# Fitting a nanobody to an MTH865 family protein

The site on this MTH865 family protein from Haloarchaeobius posed a problem of mixed chemistry. Nonpolar side chains on its helices lay among acids, arginines and exposed backbone, so a binder had to cover greasy surface without stranding polar groups. All structures and outcomes here are computed predictions, and none comes from a binding experiment.

Target sequence: MDDDAVERELRAQLTAALESAEYPVADPFDLVPAIPGGPQTRFEVGEERYSAMELAVRLADYQSFPYESVDEVVDDVIAAMREEGLL

Starting nanobody: QVQLVESGGGLVQTGDSLRLSCAASGRTGLIPLDGWFRQAPGKERELVAAIWVGSPFTYYADFAKGRFTISRDNAKNMLYLRMSSLKPEDTAVYYCAAVPRRRRSGGYYLRTYWGQGTQVTVSS

This is the structural model for those sequences.
């Protein structure tokens, strides 16, 4: 699976998980509870899996609230994962 | 501005129990998310357990379910991990992590702080 396909599939997963939040999201407490599967929700990245809770802890330094849309938060998560070598 | 100090590690035998502690100090403020990670030699750091304080969700990695319990004492700024039924596979350096919420104009940002780690060695 090429890198573009991995990112595209991850973006779809993140979007589906985070689209239920009420935007704009100014407080991280409003984002994580909106995930339908909760903090145990897993995201597939190639052959690896990461839970929402694990990503929240590892990527926190890259996130900056408020987020105006799901695309904005997903873009930041994708960029953060690249910086951490997870994507 | 936040310091985390783990303690309680050591050498134990298969089947033993152990309680790890993490003391948070400095400008901690509200800490909505903290947890424990571990790293065995030659492996990547992996999440063990975490707790989301504002909505009291707990998370456990599959290997920890039924054996480990995460808990928090907010009055003392202490995070704990009680580990039971320890196996040689649990041998690792255990790190606590804390993600305090920081205020900025118009919103919040998050920052992760890590402890220096405590060694847990489980012999056969």
């Amino acid at each position: 699976m090429d890198d573009d396909a991995v990112e595209r599939e991850l973006r779809a997963q993140l979007t589906a998980a985070l689209e239920s939040a009420e935007y704009p999201v100014a407080d991280p407490f409003d984002l994580v509870p909106a995930i339908p599967g909760g903090p145990q929700t897993r995201f597939e990245v190639g052959e690896e899996r990461y839970s929402a809770m694990e990503l929240a802890v590892r990527l926190a330094d890259y996130q900056s609230f408020p987020y105006e849309s799901v695309d904005e938060v997903v873009d930041d998560v994708i960029a953060a994962m690249r910086e951490e070598g997870l994507l | 501005q936040v310091q985390l100090v783990e303690s309680g590690g050591g050498l134990v035998q298969t089947g033993d129990s152990l309680r790890l502690s993490c003391a948070a100090s400095g400008r901690t403020g509200l800490i909505p998310l903290d947890g424990w990670f571990r790293q065995a030699p030659g492996k990547e750091r992996e999440l063990v357990a975490a707790i989301w304080v504002g909505s009291p969700f707990t998370y456990y990695a599959d290997f920890a379910k039924g054996r480990f319990t995460i808990s928090r004492d907010n009055a003392k700024n202490m995070l704990y991990l009680r580990m039971s039924s320890l196996k040689p596979e649990d041998t690792a350096v255990y790190y606590c992590a804390a993600v305090p919420r920081r205020r900025r104009s118009g919103g919040y940002y998050l920052r992760t702080y890590w402890g220096q780690g405590t060694q847990v060695t489980v012999s056969s």

Numbering is sequential along each chain, rather than by an antibody scheme. Every substitution was made in the binder, and each mutant was compared with the reference, the best design up to that point.

## The target's helices and their rim

The first mutant combined L to S at position 33, Y to L at 59, G to A at 106 and G to R at 107, for a large predicted loss. Binder L33 had covered target M53, A56 and V57, and Y59 had rested on target Q40, S51 and M53. Shrinking both may have cost packing, but no reliable pose emerged to show it.

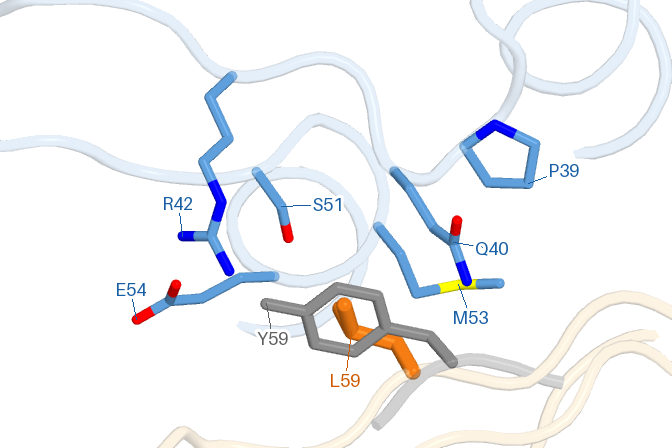
Y to L at 59 near target Q40, S51 and M53, with the old side chain gray, the new one orange and target residues blue. Dashes in these pictures mark polar contacts in a single prediction; the text goes by what most predictions agree on, which may be fewer bonds.

F to W at position 57, A to T at 97, R to N at 104 and Y to D at 108 were together predicted to be damaging. The binding mode became uncertain. Possible casualties included R104's hydrogen bonds to target S64 and F65, and Y108's packing against target P28, a poor partner for a carboxylate.

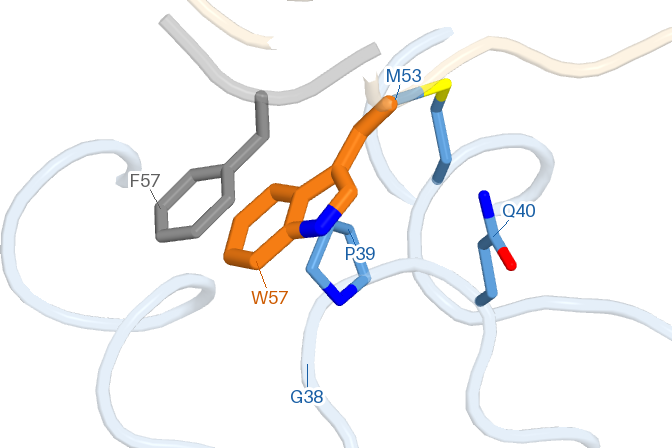
F to W at 57 beside target G38, P39 and Q40.

A mutant with P to I at position 32, G to R at 107, R to K at 111 and T to L at 112 was far superior by the score and became the reference. I32 reached target P28 as well as F29. R107 hydrogen-bonded to target S64 in place of R104, and K111 formed a salt bridge with target D61, which the arginine had only grazed. L112 traded a hydrogen bond to target V57's backbone for packing on that residue. Any of these could have contributed, and they apparently outweighed a new approach of like charges, binder K65 and target R42.

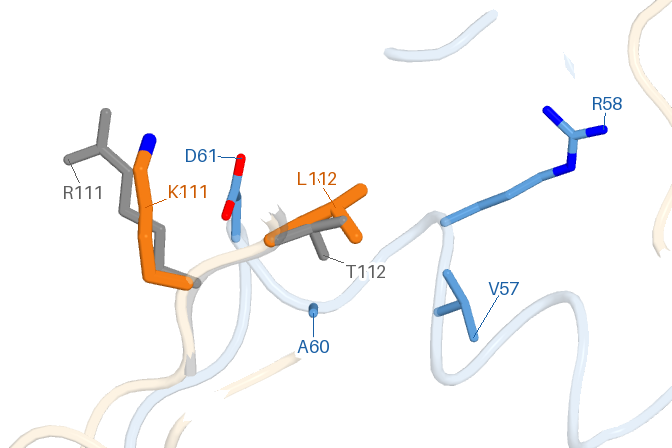
T to L at 112 and R to K at 111, with target V57, R58, A60 and D61.

Substituting F to L at position 57, Y to I at 59 and R to N at 101 brought a large predicted loss. L57 gave up nearly all the ring's contacts around target P33 and P39, I59 lost target P39 and S51, and N101 lost the salt bridge to target D27. The cost could not be apportioned.

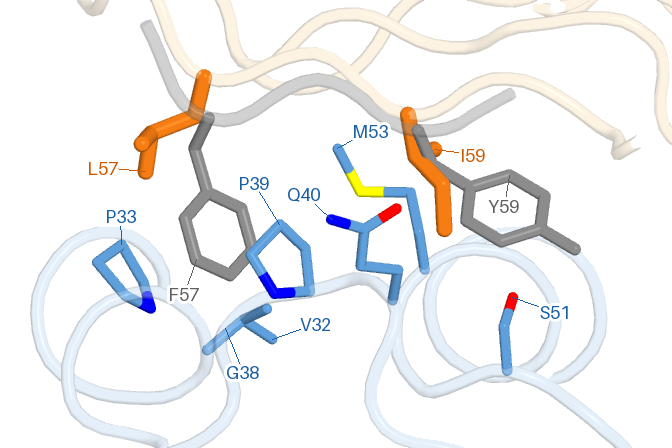
Y to I at 59 and F to L at 57, facing target P33, P39, Q40 and M53.

L to P at position 33, Y to R at 59, V to T at 99 and Y to L at 109 left the mutant far inferior by the score. It had no dependable pose. Proline may have distorted CDR1, and arginine would have put charge where Y59 covered target P39 and M53.

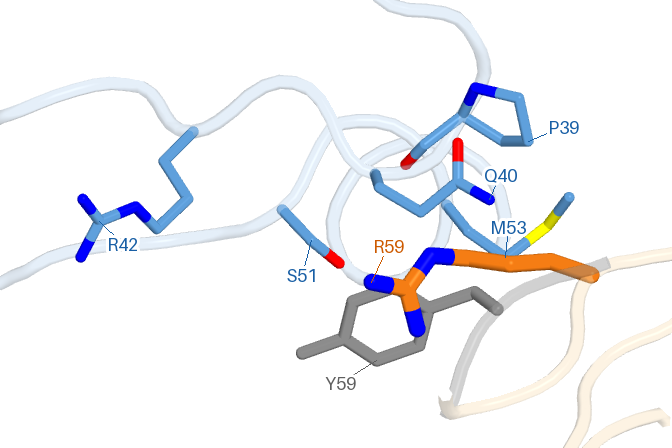
Y to R at 59 among target P39, Q40, R42 and M53.

The combination of L to W at position 33, Y to T at 108 and L to P at 110 was predicted to be severely damaging. The model could not place this binder with confidence. L110 had lain against target P28, A60 and F65, and a proline there might have bent the neighboring backbone that paired with F65.

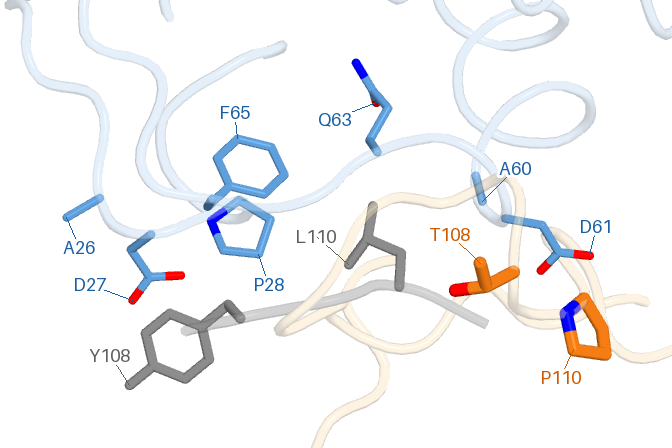
L to P at 110 and Y to T at 108, overlaid on the earlier pose near target P28, A60 and F65.

## Around the target's F29 and prolines

L to I at position 33, W to F at 52 and Y to L at 108 gave a predicted gain, and all were carried forward. F52 kept the tryptophan's packing on target F29, V32, P33 and M53, though not its hydrogen bond, while I33 retained only target A56. L108 exchanged packing on target D27 for F65, arguably a better match for a hydrocarbon, and R107 gained hydrogen bonds to the backbone of target S64 and P66.

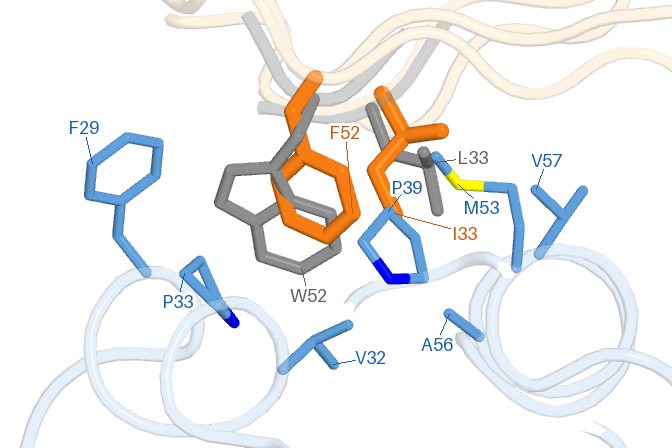
W to F at 52 and L to I at 33, with target F29, P33, M53 and A56.

On its own, F to Y at position 52 was predicted to be advantageous and made the new reference. The ring left target V32 and reached P39, still contacting F29, P33 and M53. No hydrogen bond from the hydroxyl to the target appeared, so better seating against the prolines was a plausible cause. The gain came despite losing I33's packing and R101's salt bridge.

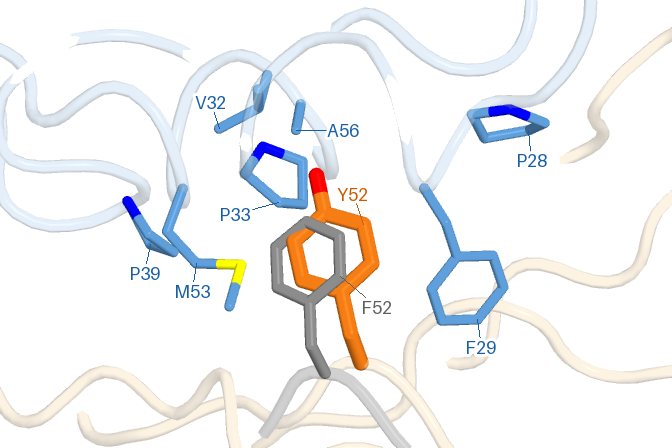
F to Y at 52 amid target F29, P33, P39 and M53.

The single substitution F to S at position 57 was predicted to be tolerated, with about the same score, and was not kept. Serine touched target P39 where phenylalanine had touched P33, suggesting that this ring contributed little in this reference.

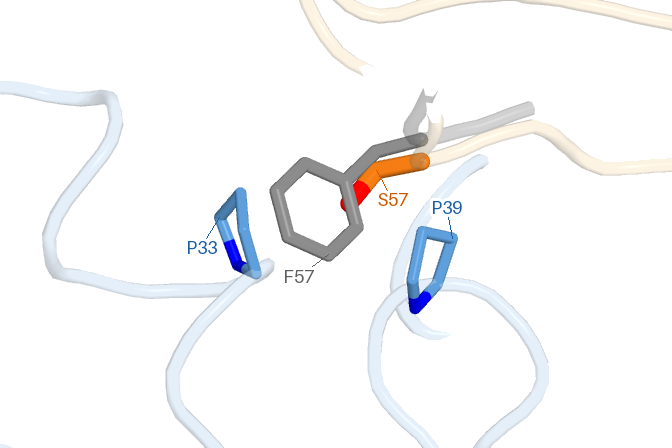
F to S at 57 beside target P33 and P39.

A large predicted loss followed Y to D at position 52, F to V at 57, V to W at 99 and K to R at 111. No convincing pose remained. Aspartate would have put a charge into the nonpolar patch that Y52 covered, and tryptophan may have crowded target V57 and A60.

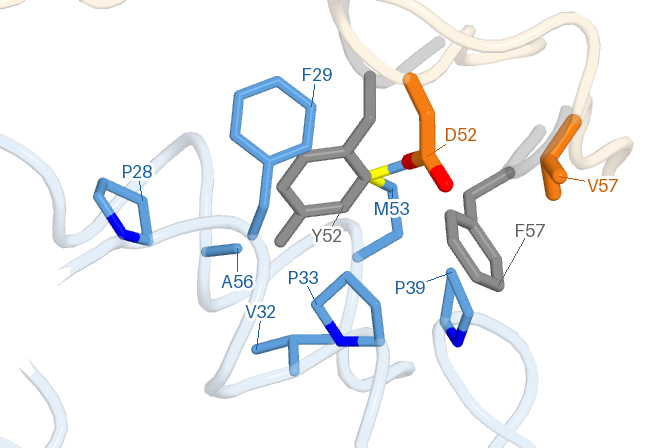
Y to D at 52 and F to V at 57, overlaid on the earlier pose near target F29, P33 and M53.

With Y to K at position 52, Y to W at 109 and L to F at 110, the design was far inferior by the score. W109 and F110 kept their predecessors' partners, but K52 held only target F29, and binder T58 lost its backbone hydrogen bond to target Q40. The disruption in CDR2 seemed the likelier cause.

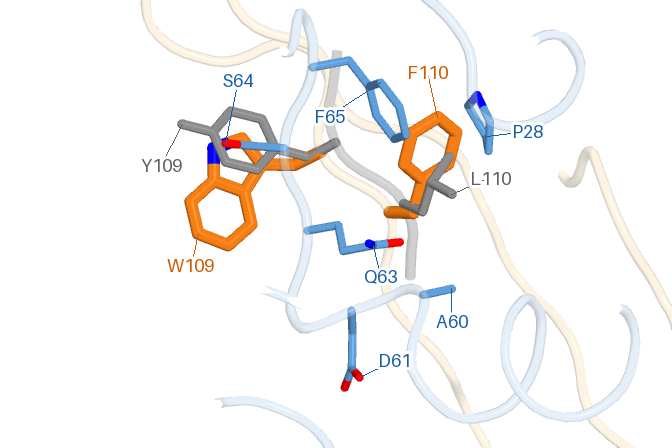
L to F at 110 and Y to W at 109, with target P28, A60, S64 and F65.

## The target's F65 edge and neighboring patches

I to L at position 32, Y to I at 59, R to L at 107 and Y to P at 109 were jointly predicted to be very damaging. The pose was unresolved, but leucine could not have made R107's side-chain hydrogen bonds around target S64, and the ring over target Q40 and M53 was gone again.

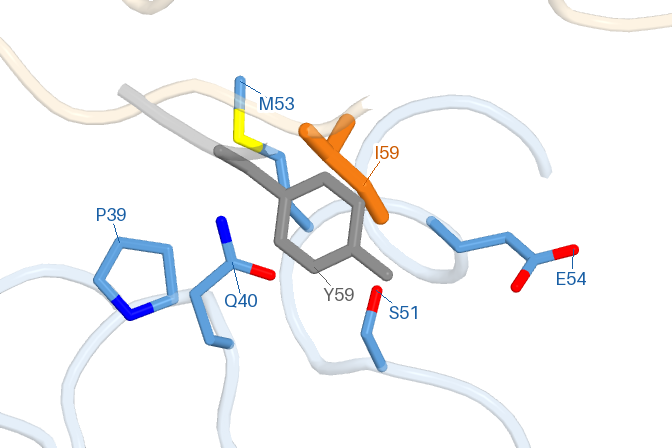
Y to I at 59 near target P39, Q40, S51 and M53.

L to V at position 108 left the score essentially unchanged, and the reference stood. Valine preserved both the packing on target P28 and F65 and the backbone hydrogen bond with F65, so a smaller aliphatic group appeared sufficient.

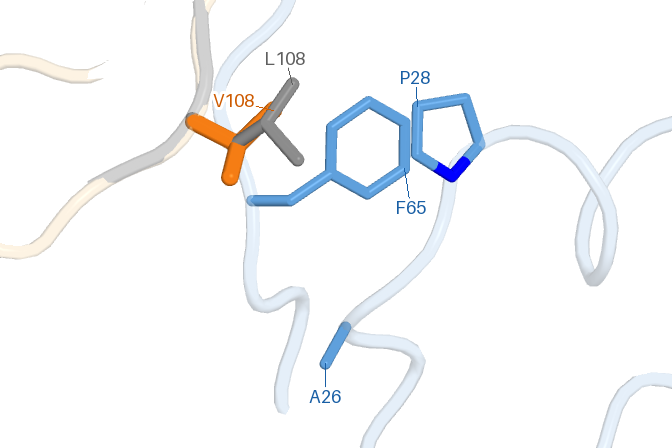
L to V at 108 beside target P28 and F65.

Combining I to V at position 33, F to Y at 57, T to K at 58 and L to Y at 108 produced a large predicted loss. K58 lost the backbone hydrogen bond to target Q40, Y108 moved from packing on target F65 to D27, and R107 lost hydrogen bonds to target S64 and P66. Regaining R101's salt bridge did not compensate.

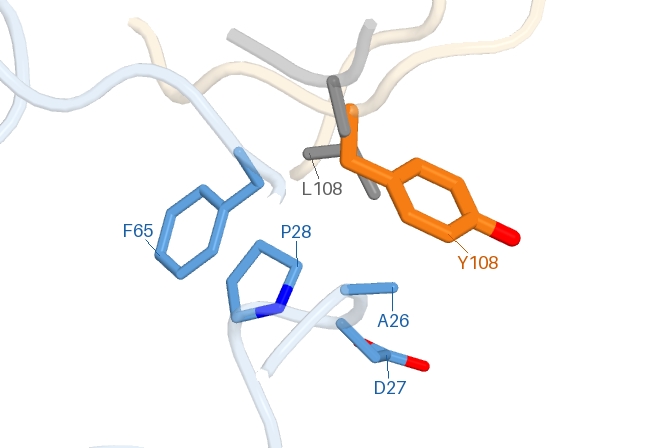
L to Y at 108 with target D27, P28 and F65.

Y to F at position 52, R to A at 101, L to N at 110 and K to R at 111 proved far inferior by the score. F52 lost target P39, and R111 lost the salt bridge to target D61. N110 made a backbone hydrogen bond with target Q63 but abandoned P28 and F65, probably a poor exchange. Position 101 had no steady contact either way.

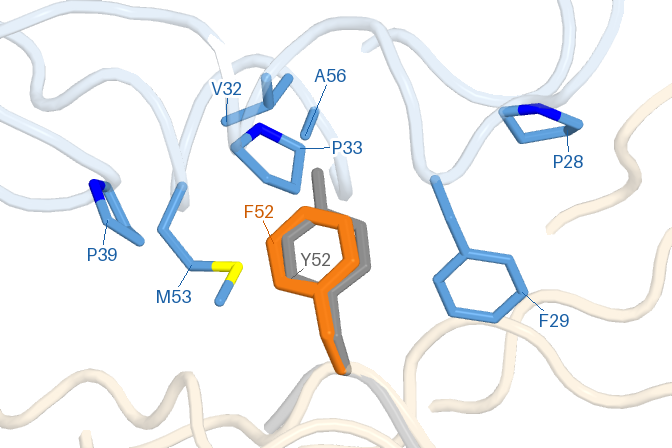
Y to F at 52 among target F29, V32, P33, P39 and M53.

S to L at position 55, Y to H at 59 and L to F at 112 amounted to a predicted loss. L55 picked up target F29, and F112 exchanged target R58 for A60 and D61. H59 kept target M53 and reached E54 but lost P39, Q40 and S51, which may have outweighed the added packing.

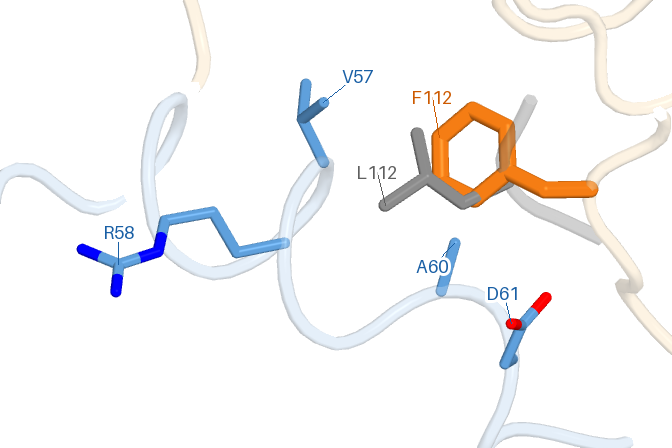
L to F at 112 with target V57, R58, A60 and D61.

## What the predictions favor

The best design carried I32, I33, Y52, R107, L108, K111 and L112. It was far superior to the start by the score, with a confidently modelled interface.

Final nanobody: QVQLVESGGGLVQTGDSLRLSCAASGRTGLIIIDGWFRQAPGKERELVAAIYVGSPFTYYADFAKGRFTISRDNAKNMLYLRMSSLKPEDTAVYYCAAVPRRRRSGRLYLKLYWGQGTQVTVSS

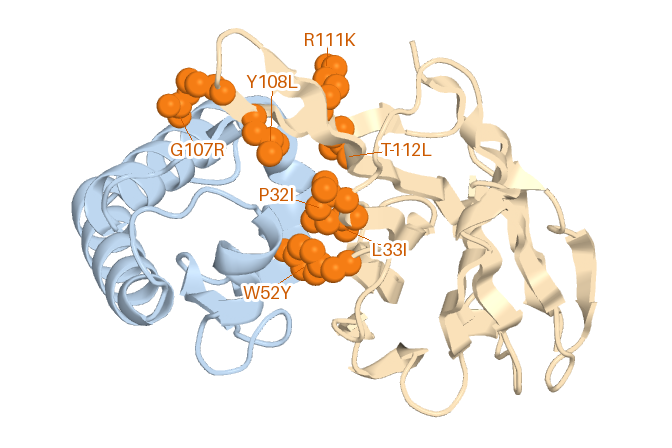
The final complex, with the target pale blue, the binder pale orange and side chains that differ from the start as orange spheres.

The predictions favored aromatic cover for target P39 and M53, from binder Y52 and Y59. Only Y52's advantage was isolated, although every mutant replacing Y59 fared worse. They also favored aliphatic side chains: I32 on target P28 and F29, leucine or valine at 108 and L110 on target P28 and F65, and L112 on target V57. Polar anchors completed the interface, with R107 at target S64 and P66, K111 at target D61, D62 at target R42, and backbone hydrogen bonds from binder 58, 108 and 112. Position 57 could spare its ring.

With the caution that each was tested only alongside other substitutions, the predictions argued against charge at 52 or 59, proline at 33, 109 or 110, and polar replacements for the nonpolar side chains at 108 and 110.